The target was a DUF4440 domain-containing protein from the Chryseobacterium group. Its binding site combined strands and loops, offering aromatic, polar and charged side chains to an antibody Fv.

Target sequence: MGSIKLLDAYLQDNDEKIVDILQPDVSFGHSNGWIQSFEDFKKDFSSKKVTYREIQQTELSEIKKYKNTVSIRRKIKVSGTYKNQDFEMKLALLEIWIRKNAVWKLWSRQSVEIKP

Starting design: VH: QITLKESGPTLVKPTQTLTLTCTFSGFSLSIPDLGASWIRQPPGKALEWLASIYALNTTRNNPSLKSRLTVTKDTSKNQVVLTMTNMDPVDTATYYCARLYVLGPFSSIMDIWGQGTLVTVSS VL: DIQMTQSPSSLSTSVGDRVTITCRASQDIDDDVAWYQQKPGKAPKLLIYAATTLQSGVASRFSGSGSGTDFTFTISSLQPEDVATYFCQQDILNKFTFGQGTKLEIK

Here is the predicted structure of the unmutated complex.
């Protein structure tokens, strides 16, 4: 729960501390089928190829726990820039978090664009 | 050897619906970073993007043609199908399919094209 | 929507000459530009993407430069097989827009 807020806050602030809550083998799946690796994410994030102005959670529909693994389904409204072009969209997310040494880290995220 | 081939009618009458099929060889449309696009080129004019379909069946249509276009994918046949309603003589063009290679959350390239098929819309 | 304005519309020059084609985007699109070659009667072929990256298998005489709104495509030494129409294209936010093309001919 707290790690979700940190993830969104780190994205909004372009804060490099985000790597502390990501598994080194994390992947981000996107609506167009692109599977973004940890290294892809770090490069795009640090270069500000993508920036996030606002991330608002609009729904938290499911939390499932199994041992040290949590599966979360939530919806967000997000705005920002990609290659200097403004975007605004709604996303449905599936996030898999794992706990190791009392620290929750994002292991996988799949996003799907929700049309208005 | 990777190839794309467009197939379908070469002549349609005004108001009819055009259905074109793109058949892929040498790779699978189930690969996550790949998609397909349809593009047309009226004789002597610029290329115009029509529609795209991605691995998760997410689609994007050119807003200027929005409700006229439907794109679908049949992974088992390695095919993508374009349907375009209410054809008009101004829609006469060579129609291409192309493979999309996805480079980012909002970015992709058309790295391999089919040879195209001329579709004439005439009464 | 982002418009791509290409210049010149046609160009006639000699084998061995340096060829320069420009494309201007109506808005800042960073490096989100590709360049295509279309030989007469044939399908387009991708030459360059991300403004400067040469596609695999493409001759090194082709290059691209620019960022923001102004982009340049260059053939360092024109060869006879380079007779074609050349297009720029942007793909930002999953929408594709093409320039009107530059027809390249040999004198």
């Amino acid at each position: 729960m707290g790690s979700i807020k940190l993830l969104d806050a780190y994205l909004q602030d372009n804060d490099e501390k985000i790597v502390d809550i990501l598994q080194p083998d994390v992947s981000f799946g996107h609506s167009n089928g692109w599977i973004q690796s940890f290294e892809d994410f770090k490069k795009d994030f640090s270069s500000k190829k993508v920036t996030y102005r606002e991330i608002q959670q609009t729904e938290l529909s499911e939390i499932k726990k199994y041992k040290n693994t949590v599966s979360i389904r939530r919806k967000i409204k997000v705005s920002g820039t990609y290659k200097n072009q403004d975007f605004e969209m709604k996303l449905a997310l599936l996030e898999i978090w794992i706990r190791k040494n009392a620290v929750w880290k994002l292991w996988s995220r799949q996003s799907v664009e929700i049309k208005p | 050897q990777i190839t794309l081939k467009e197939s379908g009618p070469t002549l349609v009458k005004p108001t009819q619906t055009l259905t074109l099929t793109c058949t892929f060889s040498g790779f699978s449309l189930s690969i996550p970073d790949l998609g397909a696009s349809w593009i047309r080129q009226p004789p002597g004019k610029a290329l115009e993007w029509l529609a795209s379909i991605y691995a998760l069946n997410t689609t994007r249509n050119n807003p200027s043609l929005k409700s006229r276009l439907t794109v679908t994918k049949d992974t088992s046949k390695n095919q993508v199908v374009l349907t375009m309603t209410n054809m008009d003589p101004v829609d006469t063009a060579t129609y291409y399919c192309a493979r999309l290679y996805v480079l980012g959350p909002f970015s992709s390239i058309m790295d391999i094209w089919g040879q195209g098929t001329l579709v004439t819309v005439s009464s | 929507d982002i418009q791509m304005t290409q210049s010149p519309s046609s160009l006639s020059t000699s084998v061995g000459d340096r060829v320069t084609i420009t494309c201007r985007a109506s808005q800042d699109i960073d490096d989100d530009v590709a360049w295509y070659q279309q030989k007469p009667g044939k399908a387009p072929k991708l030459l360059i993407y991300a403004a400067t990256t040469l596609q695999s298998g493409v001759a090194s005489r082709f290059s691209g430069s620019g960022s923001g709104t102004d982009f340049t495509f260059t053939i360092s030494s024109l060869q006879p097989e380079d007779v074609a129409t050349y297009f720029c294209q942007q793909d930002i936010l999953n929408k594709f827009t093409f320039g009107q093309g530059t027809k390249l001919e040999i004198k």

None of these binders was made or assayed; all structures and binding effects were predicted. Binder residues are marked HC (heavy chain) or LC (light chain), and unmarked residues belong to the target. Numbering runs sequentially along each chain and follows no antibody scheme.

In the starting model, CDR-H3 lay against His30, Trp34, Tyr82, Phe87 and Met89, with its backbone hydrogen-bonded to Asn32. CDR-H2 reached Ser31, Asn32 and Glu113, while the light chain covered Tyr82 through Gln85. Each step altered the best design so far, the incumbent, and was judged against it.

Grafting HC G104S onto the starting design loosened its predicted grip on the target. HC Gly104, in CDR-H3, made a backbone hydrogen bond to Asn32. Serine kept it and added a bond to Tyr82, but HC Pro105 and HC Ser107 stopped packing against that tyrosine, and LC Ile2 left Gln85. The new bond apparently did not repay the disturbed packing, and the glycine stayed.

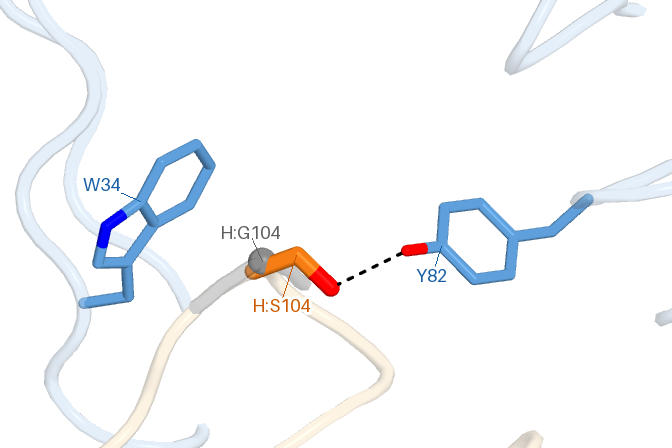
HC G104S is shown beside Trp34 and Tyr82, with the old residue in gray, the new side chain in orange and target residues in blue. Each close-up shows one of several predicted models, with close polar atoms joined by dashes; only those that persist from model to model count as bonds in the text.

With HC P105Q in place, binding was expected to increase greatly. Like the proline, glutamine at this CDR-H3 position rested against His30 and Trp34 and bonded to Asn32 through its backbone. It gave up packing on Tyr82 but formed a hydrogen bond to Tyr52, suggesting that a longer side chain with a polar tip could reach a partner unavailable to proline. Elsewhere, LC Leu93 gained Phe87 and LC Asp28 lost its packing against Asn84. This variant became the incumbent.

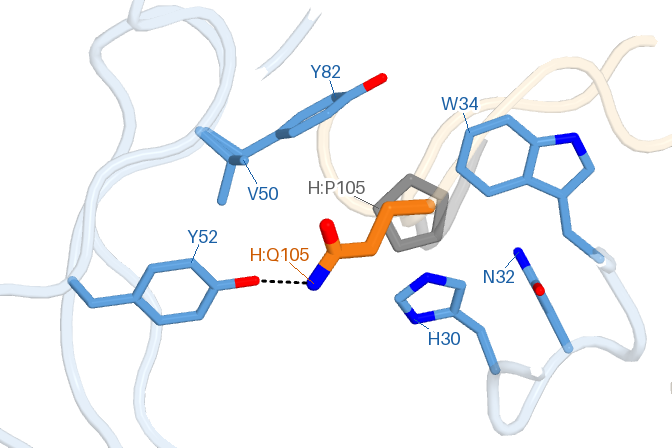
HC P105Q is shown among His30, Asn32, Trp34, Val50, Tyr52 and Tyr82.

With HC D33H and HC L56F together, the modelled complex seemed more tightly bound. HC residue 33, in CDR-H1, only grazed the target before and after. In CDR-H2, HC Leu56 had leaned on Gly33, whereas the phenylalanine spread across Ser31, Gln110 and Val112. LC Asp30 also gained a salt bridge to Lys83, while LC Leu93 lost Phe87. Surface buried by the broad ring offered a plausible explanation, but neither substitution was tried alone. Both were carried forward.

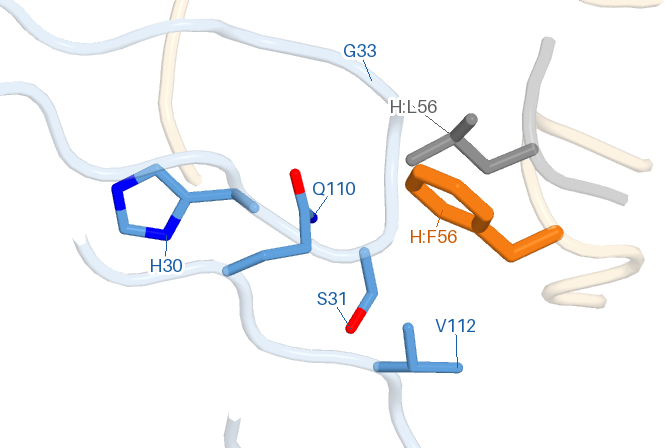
HC L56F is shown with His30, Ser31, Gly33, Gln110 and Val112.

HC G104Y and LC L93S, placed in the incumbent, shifted predicted binding very unfavorably. The tyrosine preserved the backbone bond to Asn32 but added nothing, and neighboring HC Gln105 lost its bond to Tyr52. In CDR-L3, LC Leu93 had packed against Tyr82 and Gln85, whereas the small serine merely brushed Gln85. Added bulk in one loop and lost packing in the other could each have contributed. The pair was dropped.

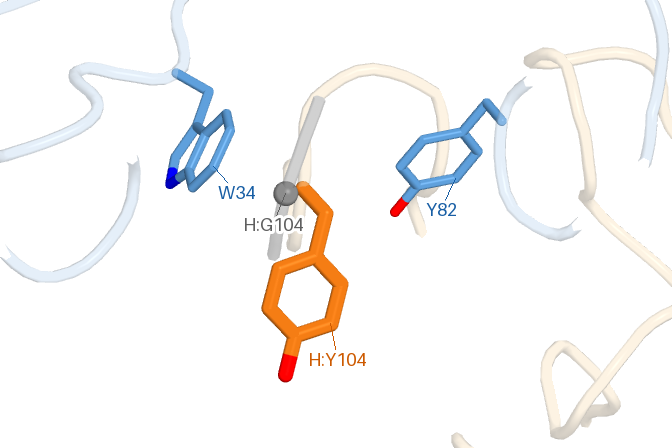
HC G104Y is shown beside Trp34 and Tyr82.

LC L93H weakened predicted binding. Histidine retained the leucine's contacts with Tyr82 and Gln85, extended to Asp86 and Phe87, and hydrogen-bonded to the backbone of Gln85 and Asp86, although LC Ile92 lost Tyr82. These richer contacts did not explain the result. Burying a polar ring means stripping water from it, a cost that may have outweighed the new bonds. Leucine was retained.

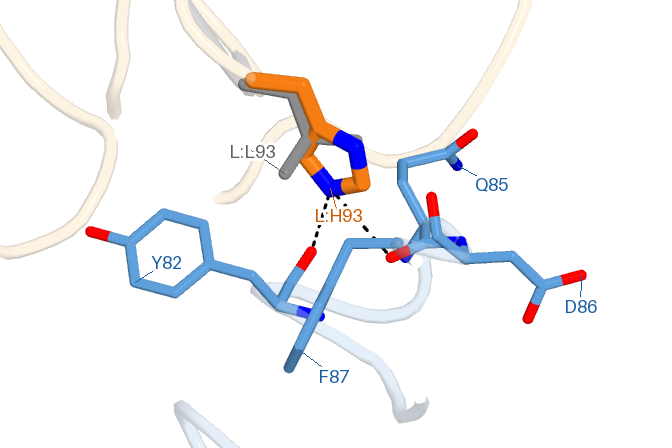
LC L93H is shown with Tyr82, Gln85, Asp86 and Phe87.

Predicted affinity for the HC L103D variant stayed about the same. Leucine and aspartate each only skimmed Trp34, which probably explained why trading a hydrophobic side chain for a charged one mattered so little, even within CDR-H3. The incumbent was unchanged.

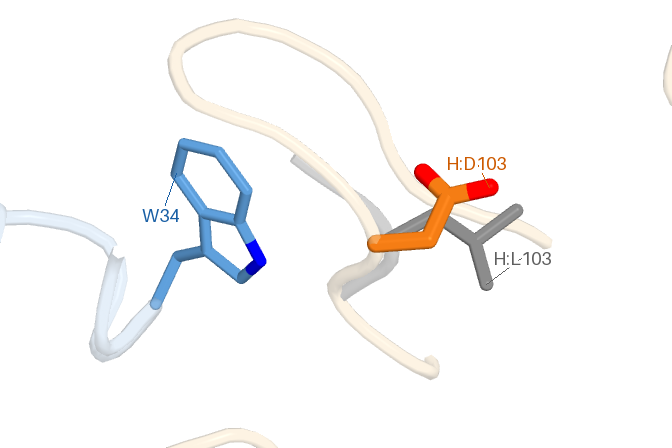
HC L103D is shown beside Trp34.

Grafting HC P32T and HC F106M onto the incumbent left its computed grip essentially unchanged. HC residue 32 remained at the fringe of Asn32 and Gly33. Methionine covered the same Tyr82, Phe87 and Met89 patch as HC Phe106, suggesting that another sizeable hydrophobic side chain could serve there. Around them, HC Gln105 gained Tyr82 as LC Ile92 lost it, and the bonds from LC Gln27 to Gln85 and from LC Asp30 to Lys83 disappeared. Neither substitution was kept.

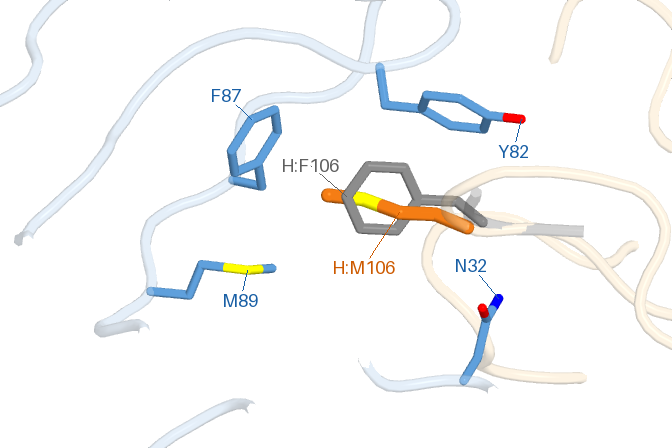
HC F106M is shown with Asn32, Tyr82, Phe87 and Met89.

For the variant combining LC D31G and LC L93I, binding was expected to stay roughly level with the incumbent. Glycine removed the salt bridge from LC Asp31, in CDR-L1, to Lys83, and the bridge from LC Asp30 went too. Isoleucine kept the leucine's packing on Tyr82 and Gln85 and added Phe87, while LC Ile2 regained Gln85. Better packing may have offset the lost charge pairing, though this step could not separate the effects. The incumbent stood.

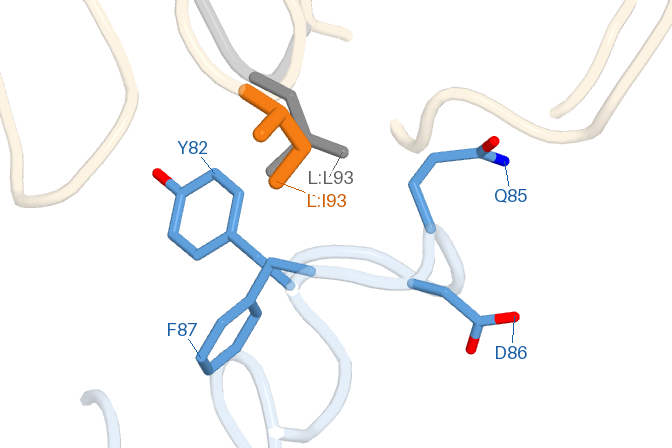
LC L93I is shown with Tyr82, Gln85, Asp86 and Phe87.

With HC R60Y and LC N94E, the predicted complex seemed more tightly bound. In CDR-H2, tyrosine replaced the arginine's salt bridge to Glu113 with a hydrogen bond, and the backbone of HC Thr59 bonded to Lys115. The arginine had sat near Lys115 in the starting model, so removing its charge may have eased repulsion. In CDR-L3, LC Asn94 had scarcely reached Asn32, whereas the longer glutamate hydrogen-bonded to it. Tyr82 gained packing from HC Gln105 and a hydrogen bond from HC Ser107 but lost LC Ile92, and LC Asp30 lost its bridge to Lys83. The substitutions entered the incumbent together, their separate contributions unknown.

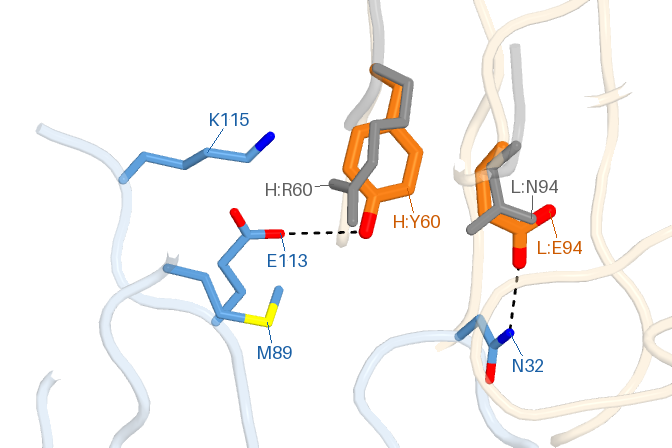
HC R60Y and LC N94E are shown with Asn32, Met89, Glu113 and Lys115.

LC D30S, placed in the new incumbent, left predicted binding about where it was. LC Asp30 now lay against Lys83 without a salt bridge, and serine did likewise. The charge at this position therefore appeared dispensable, but with nothing gained, the aspartate stayed.

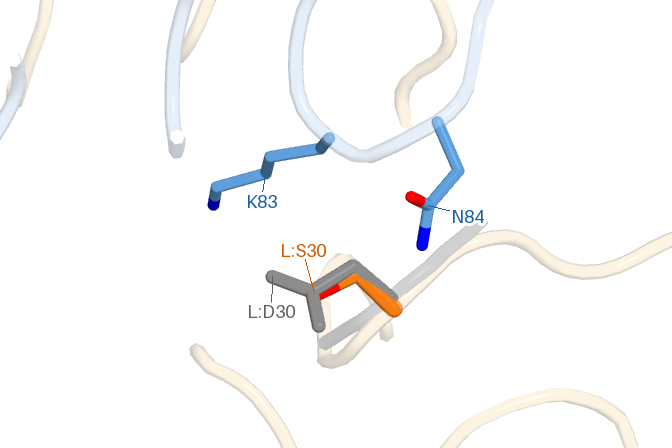
LC D30S is shown beside Lys83 and Asn84.

HC F56I with LC D32V sharply weakened predicted binding. Isoleucine touched Ser31 and Gly33 but did not reach Gln110 and Val112 as the phenylalanine had. In CDR-L1, valine still packed against Lys83 but could not reproduce the salt bridge of LC Asp32. CDR-H3 also suffered, as HC Gln105 came off Tyr82 and HC Ser107 lost its hydrogen bonds to Tyr82 and Lys83. The missing ring, the missing charge or both could have been responsible, and the pair was discarded.

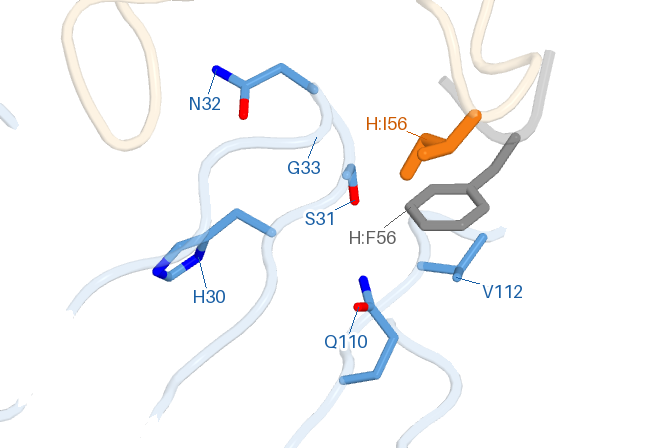
HC F56I is shown with His30, Ser31, Asn32, Gly33, Gln110 and Val112.

Predicted affinity for the LC D31S variant went down. The aspartate's salt bridge to Lys83 vanished, and serine found no lasting contact. Again HC Gln105 left Tyr82, and HC Ser107 released Tyr82 and Lys83. The bridge may have held the lysine where CDR-H3 could engage this region. LC D31G had been tolerated earlier, but that was alongside LC L93I and before HC Ser107 bonded to Tyr82, so the value of the charge probably depended on context. The aspartate was kept.

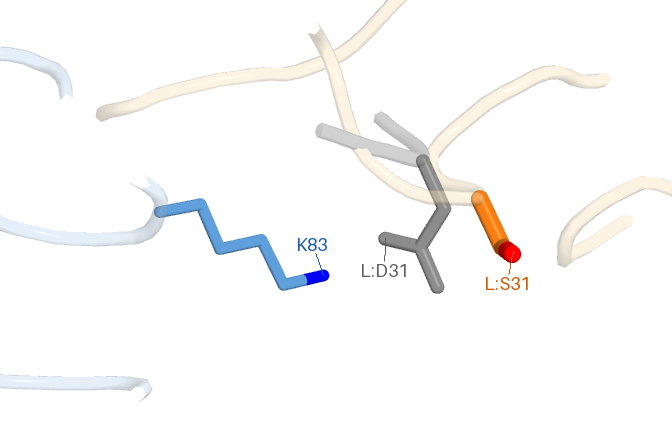
LC D31S is shown beside Lys83.

Grafting HC A55H and LC D32K onto the incumbent loosened its modelled grip. HC residue 55, in CDR-H2, made only glancing contact in either form. The lysine packed against Tyr82 and Lys83 and bonded to Gln85, but it replaced a salt bridge with a like charge beside Lys83. HC Phe56 also slipped from Ser31 and Val112 toward Gly33, HC Ser107 lost its bond to Lys83, and LC Glu94 gained packing on Asn32. Charge reversal and the displaced ring were both plausible costs, and neither substitution was adopted.

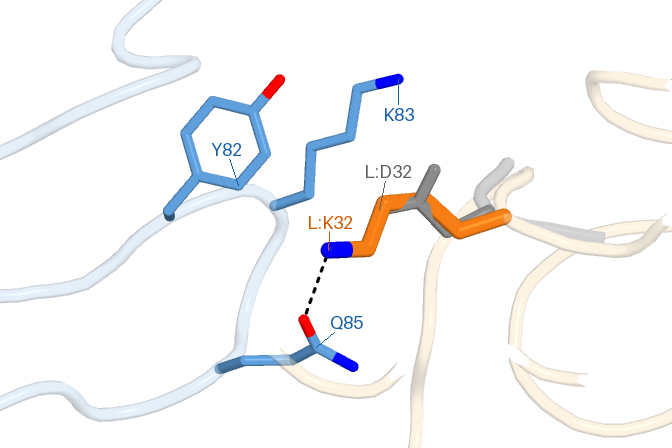
LC D32K is shown with Tyr82, Lys83 and Gln85.

With LC D31Y, binding was expected to decrease relative to the incumbent. Tyrosine gave up the salt bridge and only grazed Lys49 and Lys83. The same HC Gln105 and HC Ser107 contacts disappeared as with serine. Since a small and a large neutral residue fared alike in this background, the missing negative charge was the likely cause. The incumbent remained.

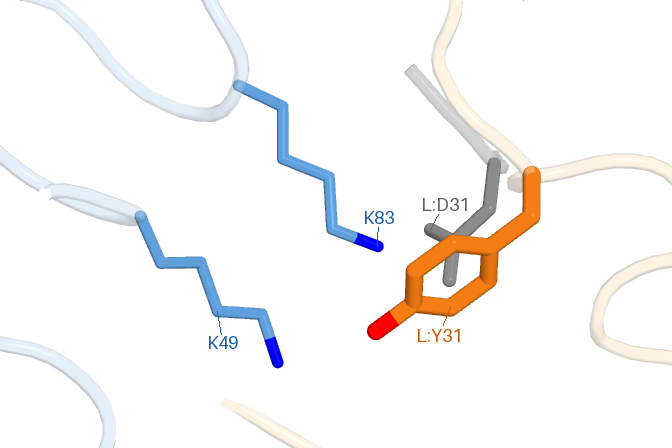
LC D31Y is shown beside Lys49 and Lys83.

With HC F106Q, the modelled complex seemed far more loosely bound. Phenylalanine had covered Tyr82, Phe87 and Met89, while glutamine held only Tyr82. HC Gln105 gained a backbone bond to Tyr82, and HC Ser107 lost its bond to Lys83. Methionine, similar in length to glutamine, had covered the whole patch, so the position appeared to need hydrophobic character more than a ring as such. The phenylalanine stayed.

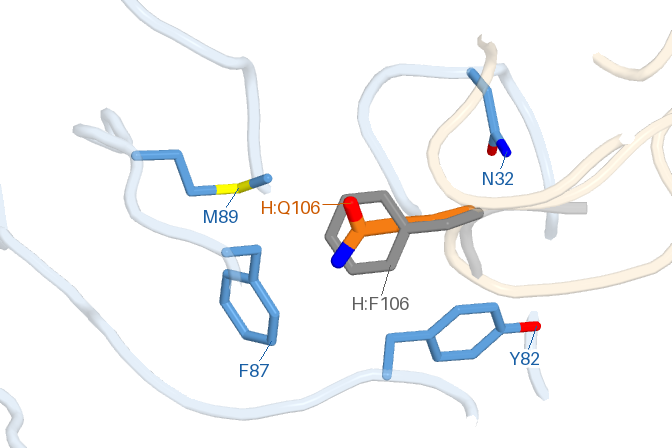
HC F106Q is shown with Asn32, Tyr82, Phe87 and Met89.

HC Y54R and HC G104P, placed in the incumbent, shifted predicted binding very unfavorably. Both original residues had engaged Asn32, HC Tyr54 by packing from CDR-H2 and HC Gly104 through its backbone. The variant could not be positioned reliably on the target, so there were no new contacts to interpret. Proline restricts the backbone and lacks an amide hydrogen, and arginine replaces a ring with a flexible charge, but either explanation remained conjecture. Both substitutions were rejected.

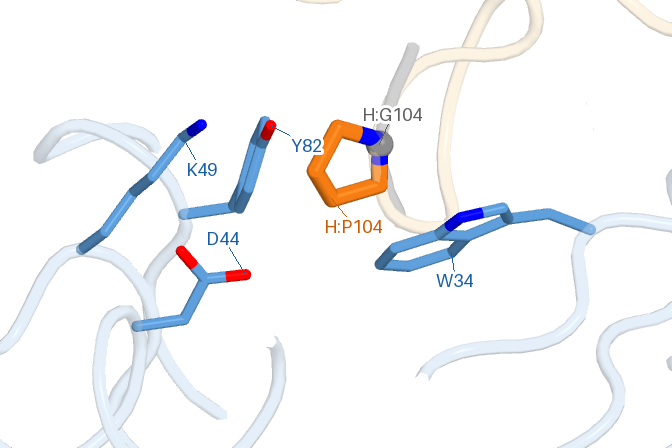
HC G104P is shown with Trp34, Asp44, Lys49 and Tyr82.

The best design overall carried HC D33H, HC L56F, HC R60Y, HC P105Q and LC N94E. Its interface was modelled with confidence, and it was predicted to bind far better than the starting design.

Final design: VH: QITLKESGPTLVKPTQTLTLTCTFSGFSLSIPHLGASWIRQPPGKALEWLASIYAFNTTYNNPSLKSRLTVTKDTSKNQVVLTMTNMDPVDTATYYCARLYVLGQFSSIMDIWGQGTLVTVSS VL: DIQMTQSPSSLSTSVGDRVTITCRASQDIDDDVAWYQQKPGKAPKLLIYAATTLQSGVASRFSGSGSGTDFTFTISSLQPEDVATYFCQQDILEKFTFGQGTKLEIK

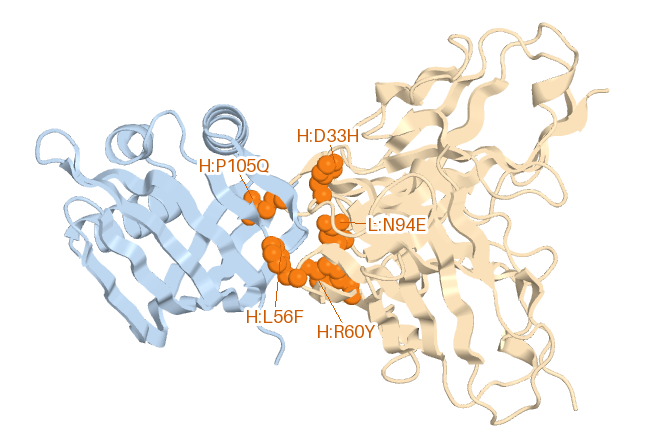
The whole final complex is shown with the target in pale blue, the binder in pale orange and the side chains that differ from the start as orange spheres.

Taken together, the predictions favored a binder centered on CDR-H3. This meant glycine at HC 104, a glutamine at HC 105 able to lie on His30 and Trp34 while bonding to Tyr52, and a large hydrophobic residue at HC 106 against Tyr82, Phe87 and Met89. On the evidence of paired substitutions, they also favored an aromatic ring at HC 56 reaching Gln110 and Val112, a neutral hydrogen-bonding tyrosine at HC 60 facing Glu113, and a glutamate at LC 94 reaching Asn32. The light chain did best with acidic residues at LC 31 and LC 32 around Lys83 and an aliphatic residue at LC 93, while HC 103 and LC 30 tolerated the changes tried. The predictions argued against replacing HC Gly104, putting polar side chains at HC 106 or LC 93, and removing or reversing the charges paired with Lys83, even where a substitution brought a new hydrogen bond.